# An antibody Fv against a STAS domain

The binder covers a surface where helices bearing leucine, methionine and small polar side chains meet loops rich in tyrosine and aspartate. This surface belongs to a STAS domain-containing protein from Actinomycetes. Every structure and binding effect described here is computed, and none is measured.

Target sequence: MSLTWTTPQPGVARVHVAGDLDYDSADALTSGVDDRVRIGDLRELRVDCSDLAYCDSYGLSSLLMVRRRTASAGVPMHLDNRGPGLERLLRVTKTLDHLTGGTAGVREEQFDS

Starting design: VH: EVQLVESGGGLVQPGGSLRLSCAASGFTFDDYSVSWVRQAPGKGLEWVATIYLRNGKTYYLDSVKGRFTISRDSSKNTLYLQMNSLRAEDTAVYYCAPGLYVSMGYWGQGTLVTVSS VL: DIQMTQSPSSLSASVGDRVTITCKASQNIGYLLAWYQQKPGKAPKTLIYLAAFLYTGVPSRFSGSGSGTDFTLTISSLQPEDFATYFCLQDYPKPSTFGQGTKVEIK

Predicted structure:
Amino acid sequence: MSLTWTTPQPGVARVHVAGDLDYDSADALTSGVDDRVRIGDLRELRVDCSDLAYCDSYGLSSLLMVRRRTASAGVPMHLDNRGPGLERLLRVTKTLDHLTGGTAGVREEQFDS
Amino acid sequence: EVQLVESGGGLVQPGGSLRLSCAASGFTFDDYSVSWVRQAPGKGLEWVATIYLRNGKTYYLDSVKGRFTISRDSSKNTLYLQMNSLRAEDTAVYYCAPGLYVSMGYWGQGTLVTVSS
Amino acid sequence: DIQMTQSPSSLSASVGDRVTITCKASQNIGYLLAWYQQKPGKAPKTLIYLAAFLYTGVPSRFSGSGSGTDFTLTISSLQPEDFATYFCLQDYPKPSTFGQGTKVEIK
């Protein structure tokens, strides 16, 4: 598992998560977010899941800890580019709304029917 | 749907060996972790061993390390707990408990292991 | 190794009572805490996963809360079928450890 941090805009942190978010790797994400929240200038966190190959309950626990940490700091968090496996995990465990703050987006087809 | 059948329990003398089986159906083997948990008569629950099927990593309770080996037969969708050098304190009901997205989500019925002279 | 200290070890309660059971981890375990119910002669049954999420089929009178080191299981209005022993489980890091259990008995 590797993490790549970028700053696409002032106050926005993006972390690209590649590989497995699991028992061996979950703490790295939590620690990286804690470091950035502690600095105090973070206004938004973007977690890019496009190359996330696997996430288990330990990975999910780290996402929940990140959500709690960012929420306590008033920092919106987004889980971008979720693949089918992560989508299924979040829906089956009923954690999707919790991890997105209940702000799951309106789909583009809101103009249909 | 996940189904689990534990077997292989019985009476064995101290120093003996026993192999427990956990036969599973209705799941993709690579996505699970599976734990063995034991409960001595009248006592609480004690974790014994875990295998993470995605990467094959195994973990053991210190008191069983070197004596117990968890292994997998993917052709039969079956996990094993090989127990060697058994001691009286290993007497317990042994549960097989897989976790799909949650720790130890399903539990089998258990199989009794009695270590006695 | 992480120690899980469960409190109380036993309690007596009446139907309709609010029951609170706690688990304290000796180290931060995030949300990796589960709660189990066990009746005599039966296998354990999963109640709560990831500290706060109800397992399928578990009545809504059960709830879990906490993260890090301090965790709580609450039964909002105790029912006759809730008299059992309850265990918490820490599953990260290994070795995994159970609390010693809390026996909930009829008063």
């Amino acid at each position: 598992m590797s993490l790549t941090w970028t700053t696409p805009q002032p106050g926005v942190a993006r972390v690209h998560v590649a590989g497995d978010l699991d028992y061996d790797s979950a703490d790295a994400l939590t620690s990286g977010v804690d470091d950035r929240v502690r600095i105090g200038d973070l206004r938004e966190l973007r977690v890019d899941c496009s190359d996330l190959a696997y996430c288990d309950s330990y990975g999910l626990s780290s996402l929940l800890m990140v959500r709690r940490r960012t929420a306590s700091a008033g920092v919106p968090m987004h889980l971008d580019n979720r693949g089918p496996g992560l989508e299924r995990l979040l829906r089956v465990t009923k954690t999707l709304d919790h991890l997105t703050g209940g702000t799951a987006g309106v789909r583009e087809e809101q103009f249909d029917s | 749907e996940v189904q689990l059948v534990e077997s292989g329990g019985g009476l064995v003398q101290p120093g003996g060996s026993l192999r427990l089986s956990c036969a599973a159906s209705g799941f993709t083997f690579d996505d699970y972790s599976v734990s063995w948990v034991r409960q001595a008569p009248g006592k609480g629950l004690e974790w014994v061993a875990t295998i993470y099927l995605r990467n094959g990593k195994t973990y053991y309770l210190d008191s069983v390390k070197g004596r117990f080996t968890i292994s997998r037969d993917s052709s039969k969708n079956t996990l094993y707990l090989q127990m060697n050098s058994l001691r009286a304190e290993d007497t317990a009901v042994y549960y097989c408990a897989p976790g799909l997205y949650v720790s130890m989500g399903y539990w089998g019925q258990g199989t009794l292991v009695t270590v006695s002279s | 190794d992480i120690q899980m200290t469960q409190s109380p070890s036993s309690l007596s309660a009446s139907v309709g009572d609010r029951v609170t059971i706690t688990c304290k981890a000796s180290q931060n375990i995030g949300y990796l805490l589960a709660w189990y119910q066990q009746k005599p002669g039966k296998a354990p049954k999963t109640l709560i996963y990831l500290a706060a999420f109800l397992y399928t089929g578990v009545p809504s009178r059960f709830s879990g809360s906490g993260s890090g080191t301090d965790f709580t299981l609450t039964i909002s209005s105790l029912q006759p079928e809730d008299f059992a022993t309850y265990f918490c489980l820490q599953d990260y890091p290994k070795p995994s450890t159970f609390g010693q259990g809390t026996k909930v008995e009829i008063k």

Numbering runs sequentially along each chain, without an antibody numbering scheme. Binder residues are marked heavy or light, and all others belong to the target. Each candidate is made from and compared with the working design, the best so far, and its substitutions are kept only if it takes over that role.

## The light chain against the helices

Light Tyr31 lies against Leu64 and Met65, its backbone hydrogen-bonded to Ser61, while framework light Tyr49 touches Thr93 and bonds to its backbone. What happens with light Tyr31Gln + Tyr49Ser?

Prediction: The candidate ranks far worse, and its position on the target becomes uncertain. Losing aromatic surface may be responsible, but the cost cannot be assigned to either substitution.

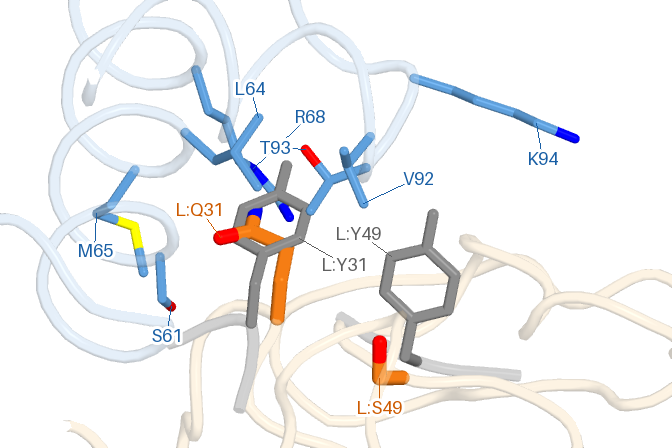
Light Tyr31Gln + Tyr49Ser near Leu64, Met65 and Thr93, with old side chains gray, new ones orange and target residues blue. Here and below, any dashes link polar atoms that lie close in one sampled model; the discussion ignores those that don't recur across predictions.

Light Leu50, in CDR-L2, nestles against Leu60, Ser61 and Leu64. How does light Leu50His fare?

Prediction: It is a poorer predicted binder, with no reliable placement. A polar ring probably fits this leucine-lined patch less well than leucine does.

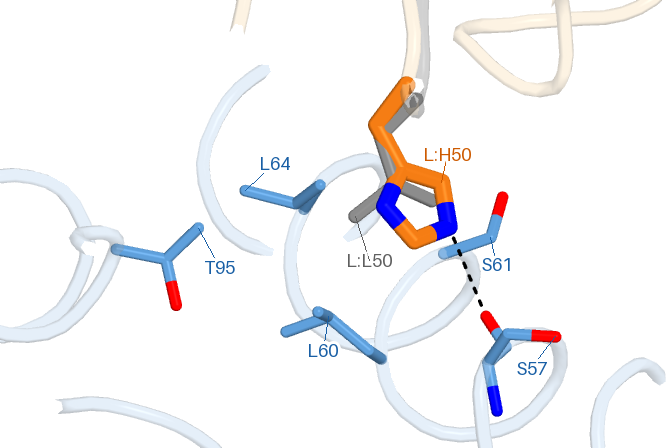
Light Leu50His beside Leu60, Ser61 and Leu64.

What about light Leu50Phe, which presents a nonpolar ring to those same residues?

Prediction: This also ranks worse. The ring keeps Leu60 and Leu64 and reaches Ser57 and Thr93, but gives up Ser61, while heavy Tyr101 loses Val92. Shape seems to matter here as well as hydrophobicity.

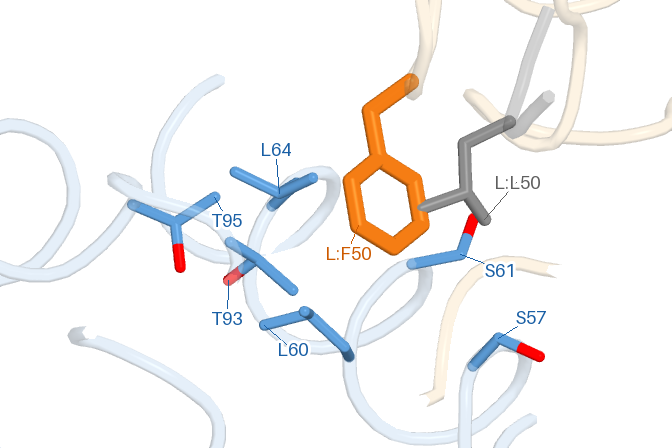
Light Leu50Phe among Ser57, Leu60, Leu64 and Thr93.

Heavy Tyr59, in CDR-H2, rests on Tyr23, and light Tyr31 covers Leu64 and Met65. What does heavy Tyr59Val + light Tyr31Thr do?

Prediction: The pair is expected to hurt, and no dependable binding arrangement emerges. Short, branched side chains may fail to reach what the rings covered, at one site or both.

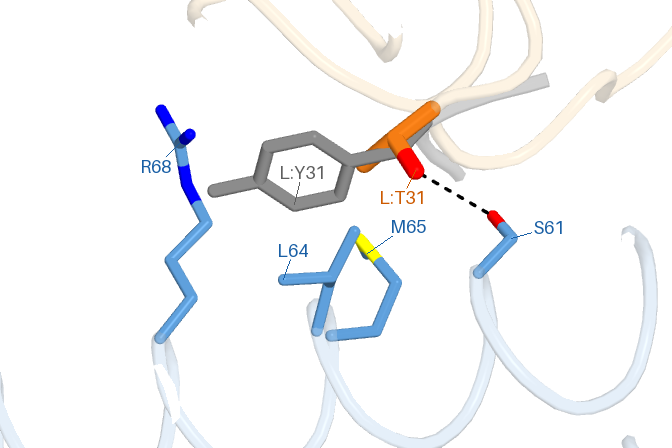
Light Tyr31Thr near Ser61, Leu64 and Met65.

## Around the light-chain loops

Light Pro93, in CDR-L3, only grazes Tyr23. What follows from light Pro93Asp?

Prediction: The ranking is essentially unchanged. The aspartate hydrogen-bonds to Tyr23, but light Tyr92 stops packing against Tyr23 and Tyr58, so gain and loss may cancel.

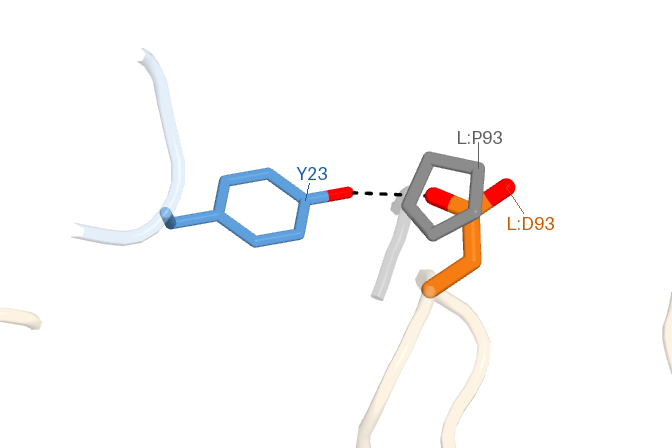
Light Pro93Asp next to Tyr23.

Return to heavy Tyr59, on Tyr23, and light Tyr31, on Leu64 and Met65. How does heavy Tyr59Phe + light Tyr31Arg compare?

Prediction: It ranks far worse and cannot be placed with confidence. Arginine would bring positive charge near Arg68, a possible liability, but the hydroxyl removed from heavy Tyr59 could matter too.

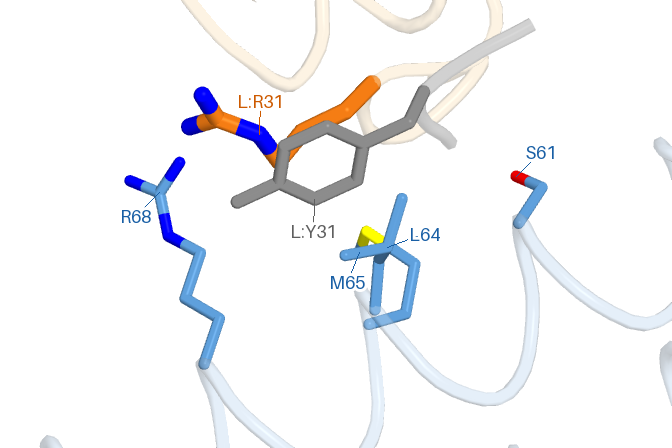
Light Tyr31Arg, laid onto the earlier design's pose, near Leu64, Met65 and Arg68.

In CDR-L1, light Gly30 brushes Ser61 and Met65, and light Leu32 presses on Tyr58 and Ser61. What comes of light Gly30Asn + Leu32Asn?

Prediction: This is a far better predicted binder and becomes the working design. Light Asn30 packs against Met65, and light Asn32 hydrogen-bonds to Ser61. Further contacts appear between light Tyr31 and Ser61, light Asp91 and Tyr58, and heavy Tyr32 and Asp56. An amide plausibly suits the serine hydroxyl, while the other fills space left by glycine, but the pair shares the credit.

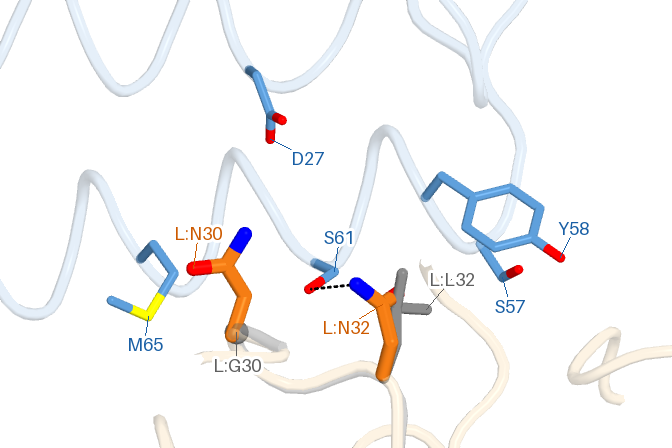
Light Gly30Asn + Leu32Asn beside Tyr58, Ser61 and Met65.

Light Leu50 still meets Leu60, Ser61 and Leu64, whereas light Leu54 has no lasting target contact. What is the effect of light Leu50Ile + Leu54Met?

Prediction: The candidate ranks far worse. Isoleucine trades Leu64 for Ser57, and methionine stays clear of the target. Despite some gains elsewhere, light Tyr49 loses its bond to Thr93 and light Phe53 leaves Lys94. This again suggests a preference for leucine's shape, although the methionine may contribute.

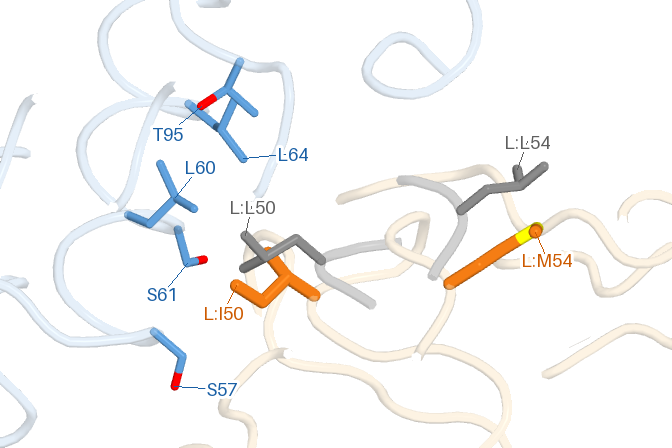
Light Leu50Ile + Leu54Met, with Ser57, Leu60, Ser61 and Leu64.

Light Pro93 still makes only glancing contact with Tyr23. What if the substitution is light Pro93Arg?

Prediction: It is expected to help, and the candidate is the new working design. Arginine forms a salt bridge with Asp27, which aspartate could not do. That pairing apparently outweighs lost packing, including light Tyr92 on Tyr23 and light Asp91 on Tyr58.

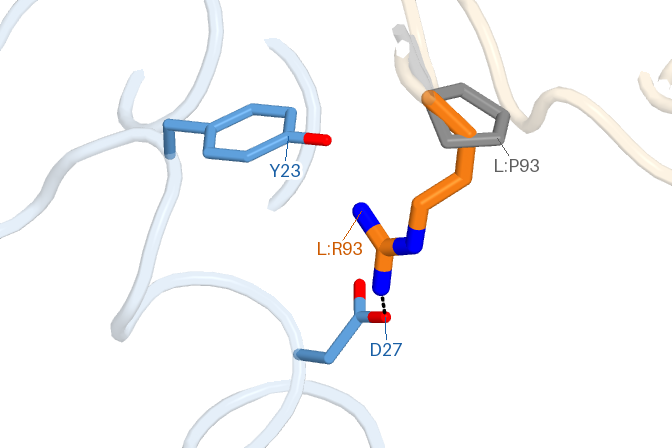
Light Pro93Arg with Tyr23 and Asp27.

## The heavy-chain loops and their light-chain neighbours

Heavy Ser103, in CDR-H3, just reaches Ser57. Does heavy Ser103Thr change anything?

Prediction: It ranks about the same. Threonine is equally marginal against Ser57, so its extra methyl seems to add little. Light Tyr31 and light Phe53 lose contact with Phe111, in the target's tail, at no evident cost.

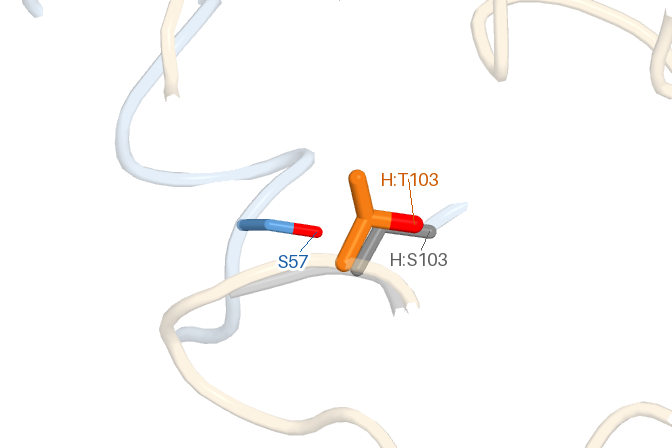
Heavy Ser103Thr near Ser57.

Heavy Tyr101 hydrogen-bonds to Arg88 and lies against Leu89, Val92 and Thr93. Light Tyr31, its backbone bonded to Ser61, now spans Leu64, Met65, Arg68 and Phe111. Where does heavy Tyr101Asn + light Tyr31Gln land?

Prediction: It finishes roughly level with the working design. The asparagine packs only on Ser57, while the glutamine retains Leu64, Met65 and Arg68 and hydrogen-bonds to the last. Neither ring appears indispensable in this setting, though one substitution could be offsetting the other.

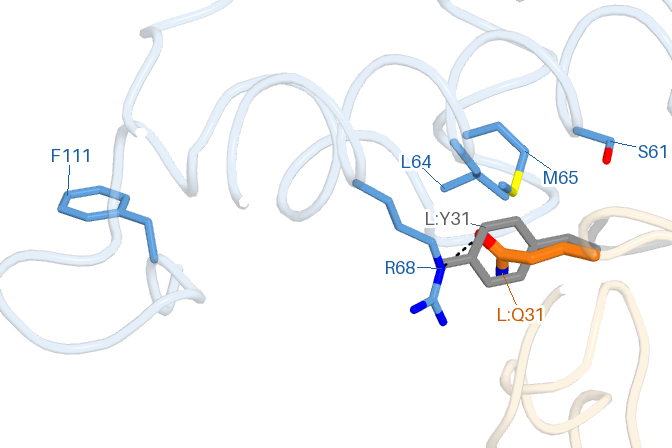
Light Tyr31Gln among Leu64, Met65, Arg68 and Phe111.

Heavy Tyr101 retains its contacts with Arg88, Leu89, Val92 and Thr93, and light Ala52 touches Gln110. What would heavy Tyr101Ala + light Ala52Leu do?

Prediction: The candidate ranks better, and both substitutions enter the working design. Heavy Ala101 only skims Asp56, Ser57, Leu60, Leu89 and Thr93, and light Leu52 scarcely meets His98. These contacts do not explain the gain, and neither substitution is tested alone.

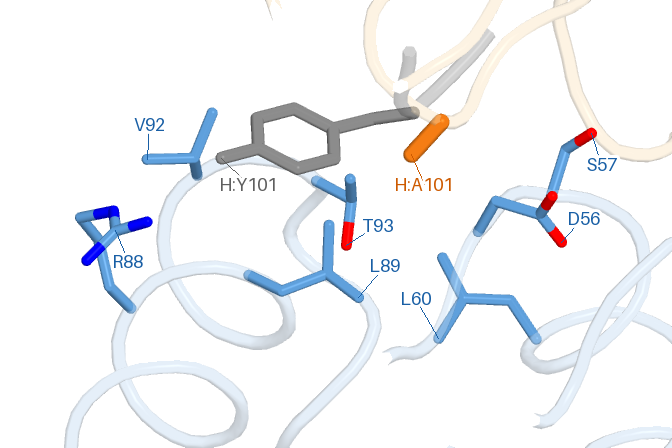
Heavy Tyr101Ala near Ser57, Arg88, Leu89, Val92 and Thr93.

Heavy Tyr52 packs against Tyr23 and Tyr58 and hydrogen-bonds to the latter. Light Tyr31 stretches over Ser61, Leu64, Met65 and Arg68. What is the result of heavy Tyr52Gly + light Tyr31Ser?

Prediction: This is a far poorer predicted binder. Glycine holds no steady contact, serine hardly reaches Ser61, and the binder shifts on the target. Light Asp91 also loses its backbone bond to Tyr58. Such small residues probably leave too much surface uncovered.

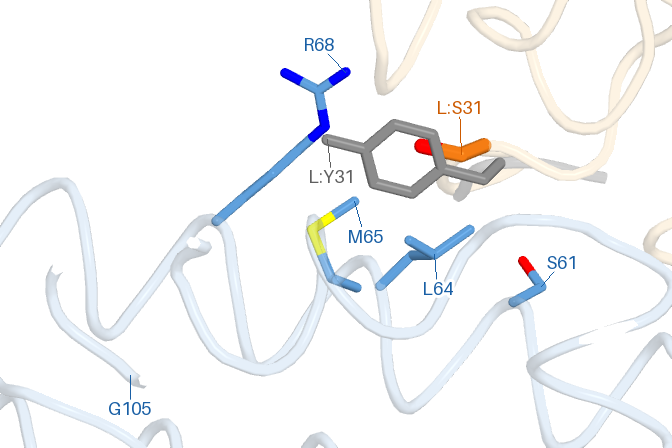
Light Tyr31Ser with Ser61, Leu64, Met65 and Arg68.

Heavy Tyr32, in CDR-H1, leans on Tyr54 and Asp56, while heavy Leu100 has no persistent partner on the target. How does heavy Tyr32Val + Leu100Val rank?

Prediction: There is no appreciable difference. Neither valine engages the target steadily, which suggests that the tyrosine's contacts contribute little.

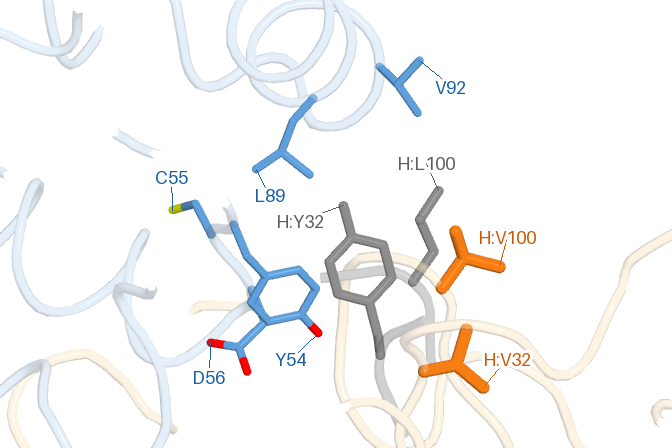
Heavy Tyr32Val + Leu100Val near Tyr54 and Asp56.

## CDR-L2 and CDR-L3

Light Phe53 sits among Leu64, Lys94, Thr95 and His98. What happens with light Phe53Gln?

Prediction: The substitution is expected to hurt. Glutamine bonds to the Thr93 backbone and touches Phe111 but abandons the ring's contacts, and light Tyr49 loses its own bond to Thr93. New heavy Leu100 contacts with Tyr54 and Ser57 do not compensate. This site probably favors a broad nonpolar side chain.

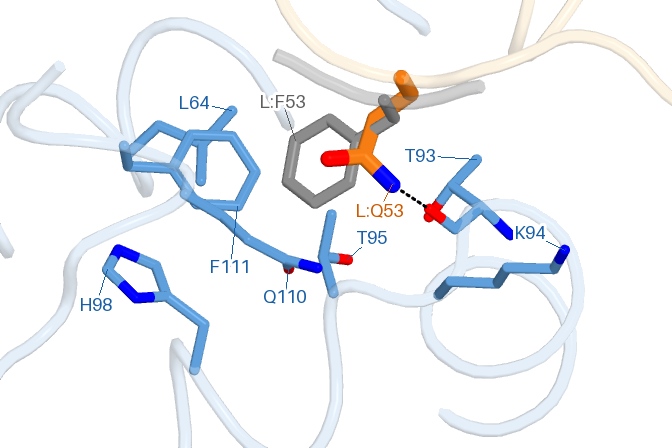
Light Phe53Gln near Leu64, Thr93, Lys94, Thr95 and His98.

With light Tyr49 bonded to the Thr93 backbone and light Phe53 between Leu64 and His98, how does light Tyr49Leu + Phe53Leu perform?

Prediction: It ranks worse. Light Leu49 has no hydroxyl for that bond and touches Phe111 instead, while light Leu53 reaches only Thr93 and Thr95. Hydrophobicity alone seems insufficient to replace this pair of rings.

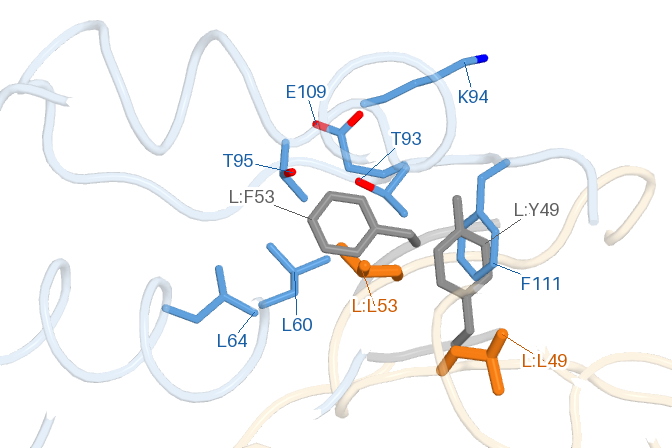
Light Tyr49Leu + Phe53Leu with Leu64, Thr93, Thr95 and Phe111.

Light Tyr92 packs against Asp27 and hydrogen-bonds to it, and light Phe53 meets Leu64, Lys94, Thr95 and His98. What of light Phe53Tyr + Tyr92Ile?

Prediction: The candidate ranks far worse. Light Tyr53 keeps most of the old packing and hydrogen-bonds to His98, but light Ile92 loses Asp27 and only brushes Tyr23 and Tyr58. Light Arg93 also stops packing on Tyr23. The lost Asp27 bond is the likelier cause, although the added hydroxyl cannot be cleared.

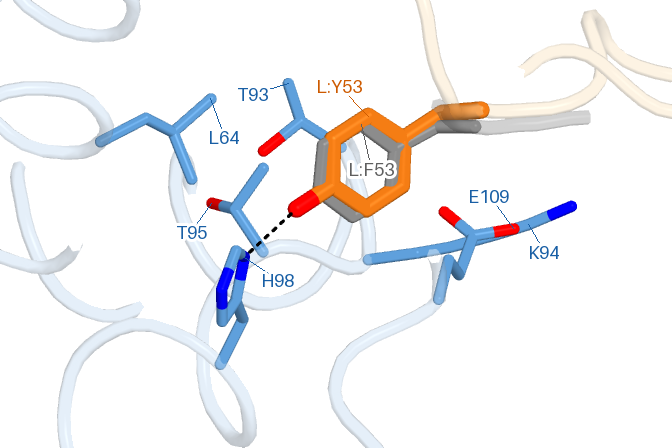
Light Phe53Tyr beside Leu64, Lys94, Thr95 and His98.

Light Arg93 forms a salt bridge with Asp27 and lies against Tyr23, which light Lys94 both touches and binds through its backbone. What does light Arg93Ile + Lys94Phe bring?

Prediction: It is a poorer predicted binder. Phenylalanine preserves the lysine's contacts, but isoleucine forfeits the salt bridge and scarcely meets Tyr23, and heavy Tyr52 loses Tyr23 too. The pair removes positive charge near an acidic patch, which fits the earlier gain from arginine.

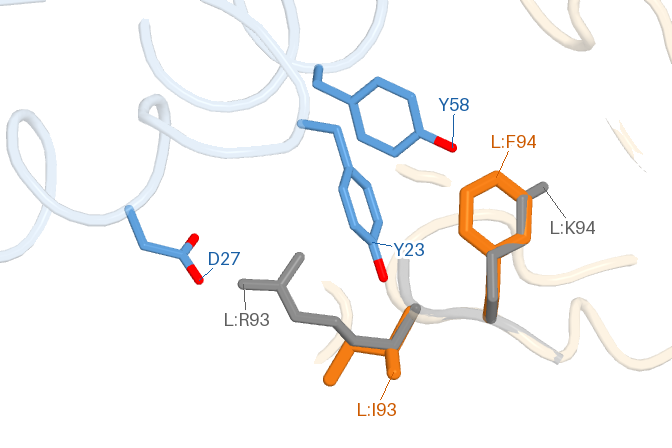
Light Arg93Ile + Lys94Phe with Tyr23 and Asp27.

## What the target wants from a binder

The best design carries heavy Tyr101Ala and light Gly30Asn + Leu32Asn + Ala52Leu + Pro93Arg. It ranks far better than the start, and its interface is predicted with confidence.

Final design: VH: EVQLVESGGGLVQPGGSLRLSCAASGFTFDDYSVSWVRQAPGKGLEWVATIYLRNGKTYYLDSVKGRFTISRDSSKNTLYLQMNSLRAEDTAVYYCAPGLAVSMGYWGQGTLVTVSS VL: DIQMTQSPSSLSASVGDRVTITCKASQNINYNLAWYQQKPGKAPKTLIYLALFLYTGVPSRFSGSGSGTDFTLTISSLQPEDFATYFCLQDYRKPSTFGQGTKVEIK

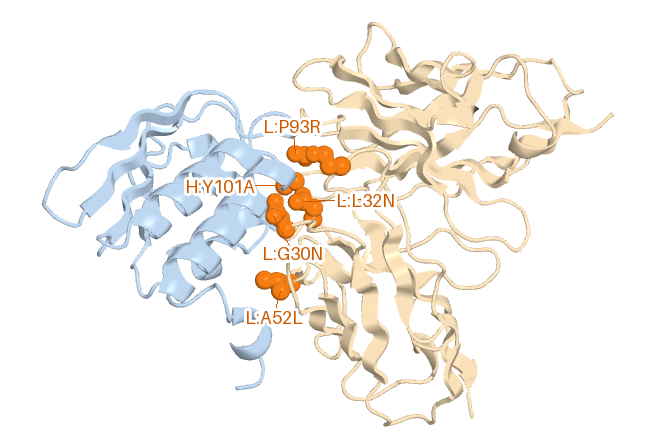
The whole final complex, with the target pale blue, the binder pale orange and side chains that differ from the start as orange spheres.

Along the helices, the predictions favor well-fitted nonpolar side chains: light Leu50 against Leu60 and Leu64, and light Phe53 between Leu64 and His98. Polar partners complete this face, with light Tyr49 bonding to the Thr93 backbone and the light Asn30 and Asn32 pair meeting Met65 and Ser61. Light position 31 appears to need reach across Leu64 and Met65, supplied by tyrosine or, in one setting, glutamine.

At Asp27, they favor a positive charge from light Arg93 and a hydrogen bond from light Tyr92. Nearby, the modelled interface keeps heavy Tyr52 and light Asp91 on Tyr58, heavy Tyr59 on Tyr23, and salt bridges from heavy Arg54 and Lys57 to Asp20 and Asp24, though none of these is tested alone. Heavy positions 32, 100 and 103 tolerate the substitutions tried, and heavy position 101 does not need a ring.

The predictions argue against reshaping light Leu50, removing the ring of light Phe53, shrinking heavy Tyr52 and light Tyr31 together, or replacing the partners of Asp27 with nonpolar side chains.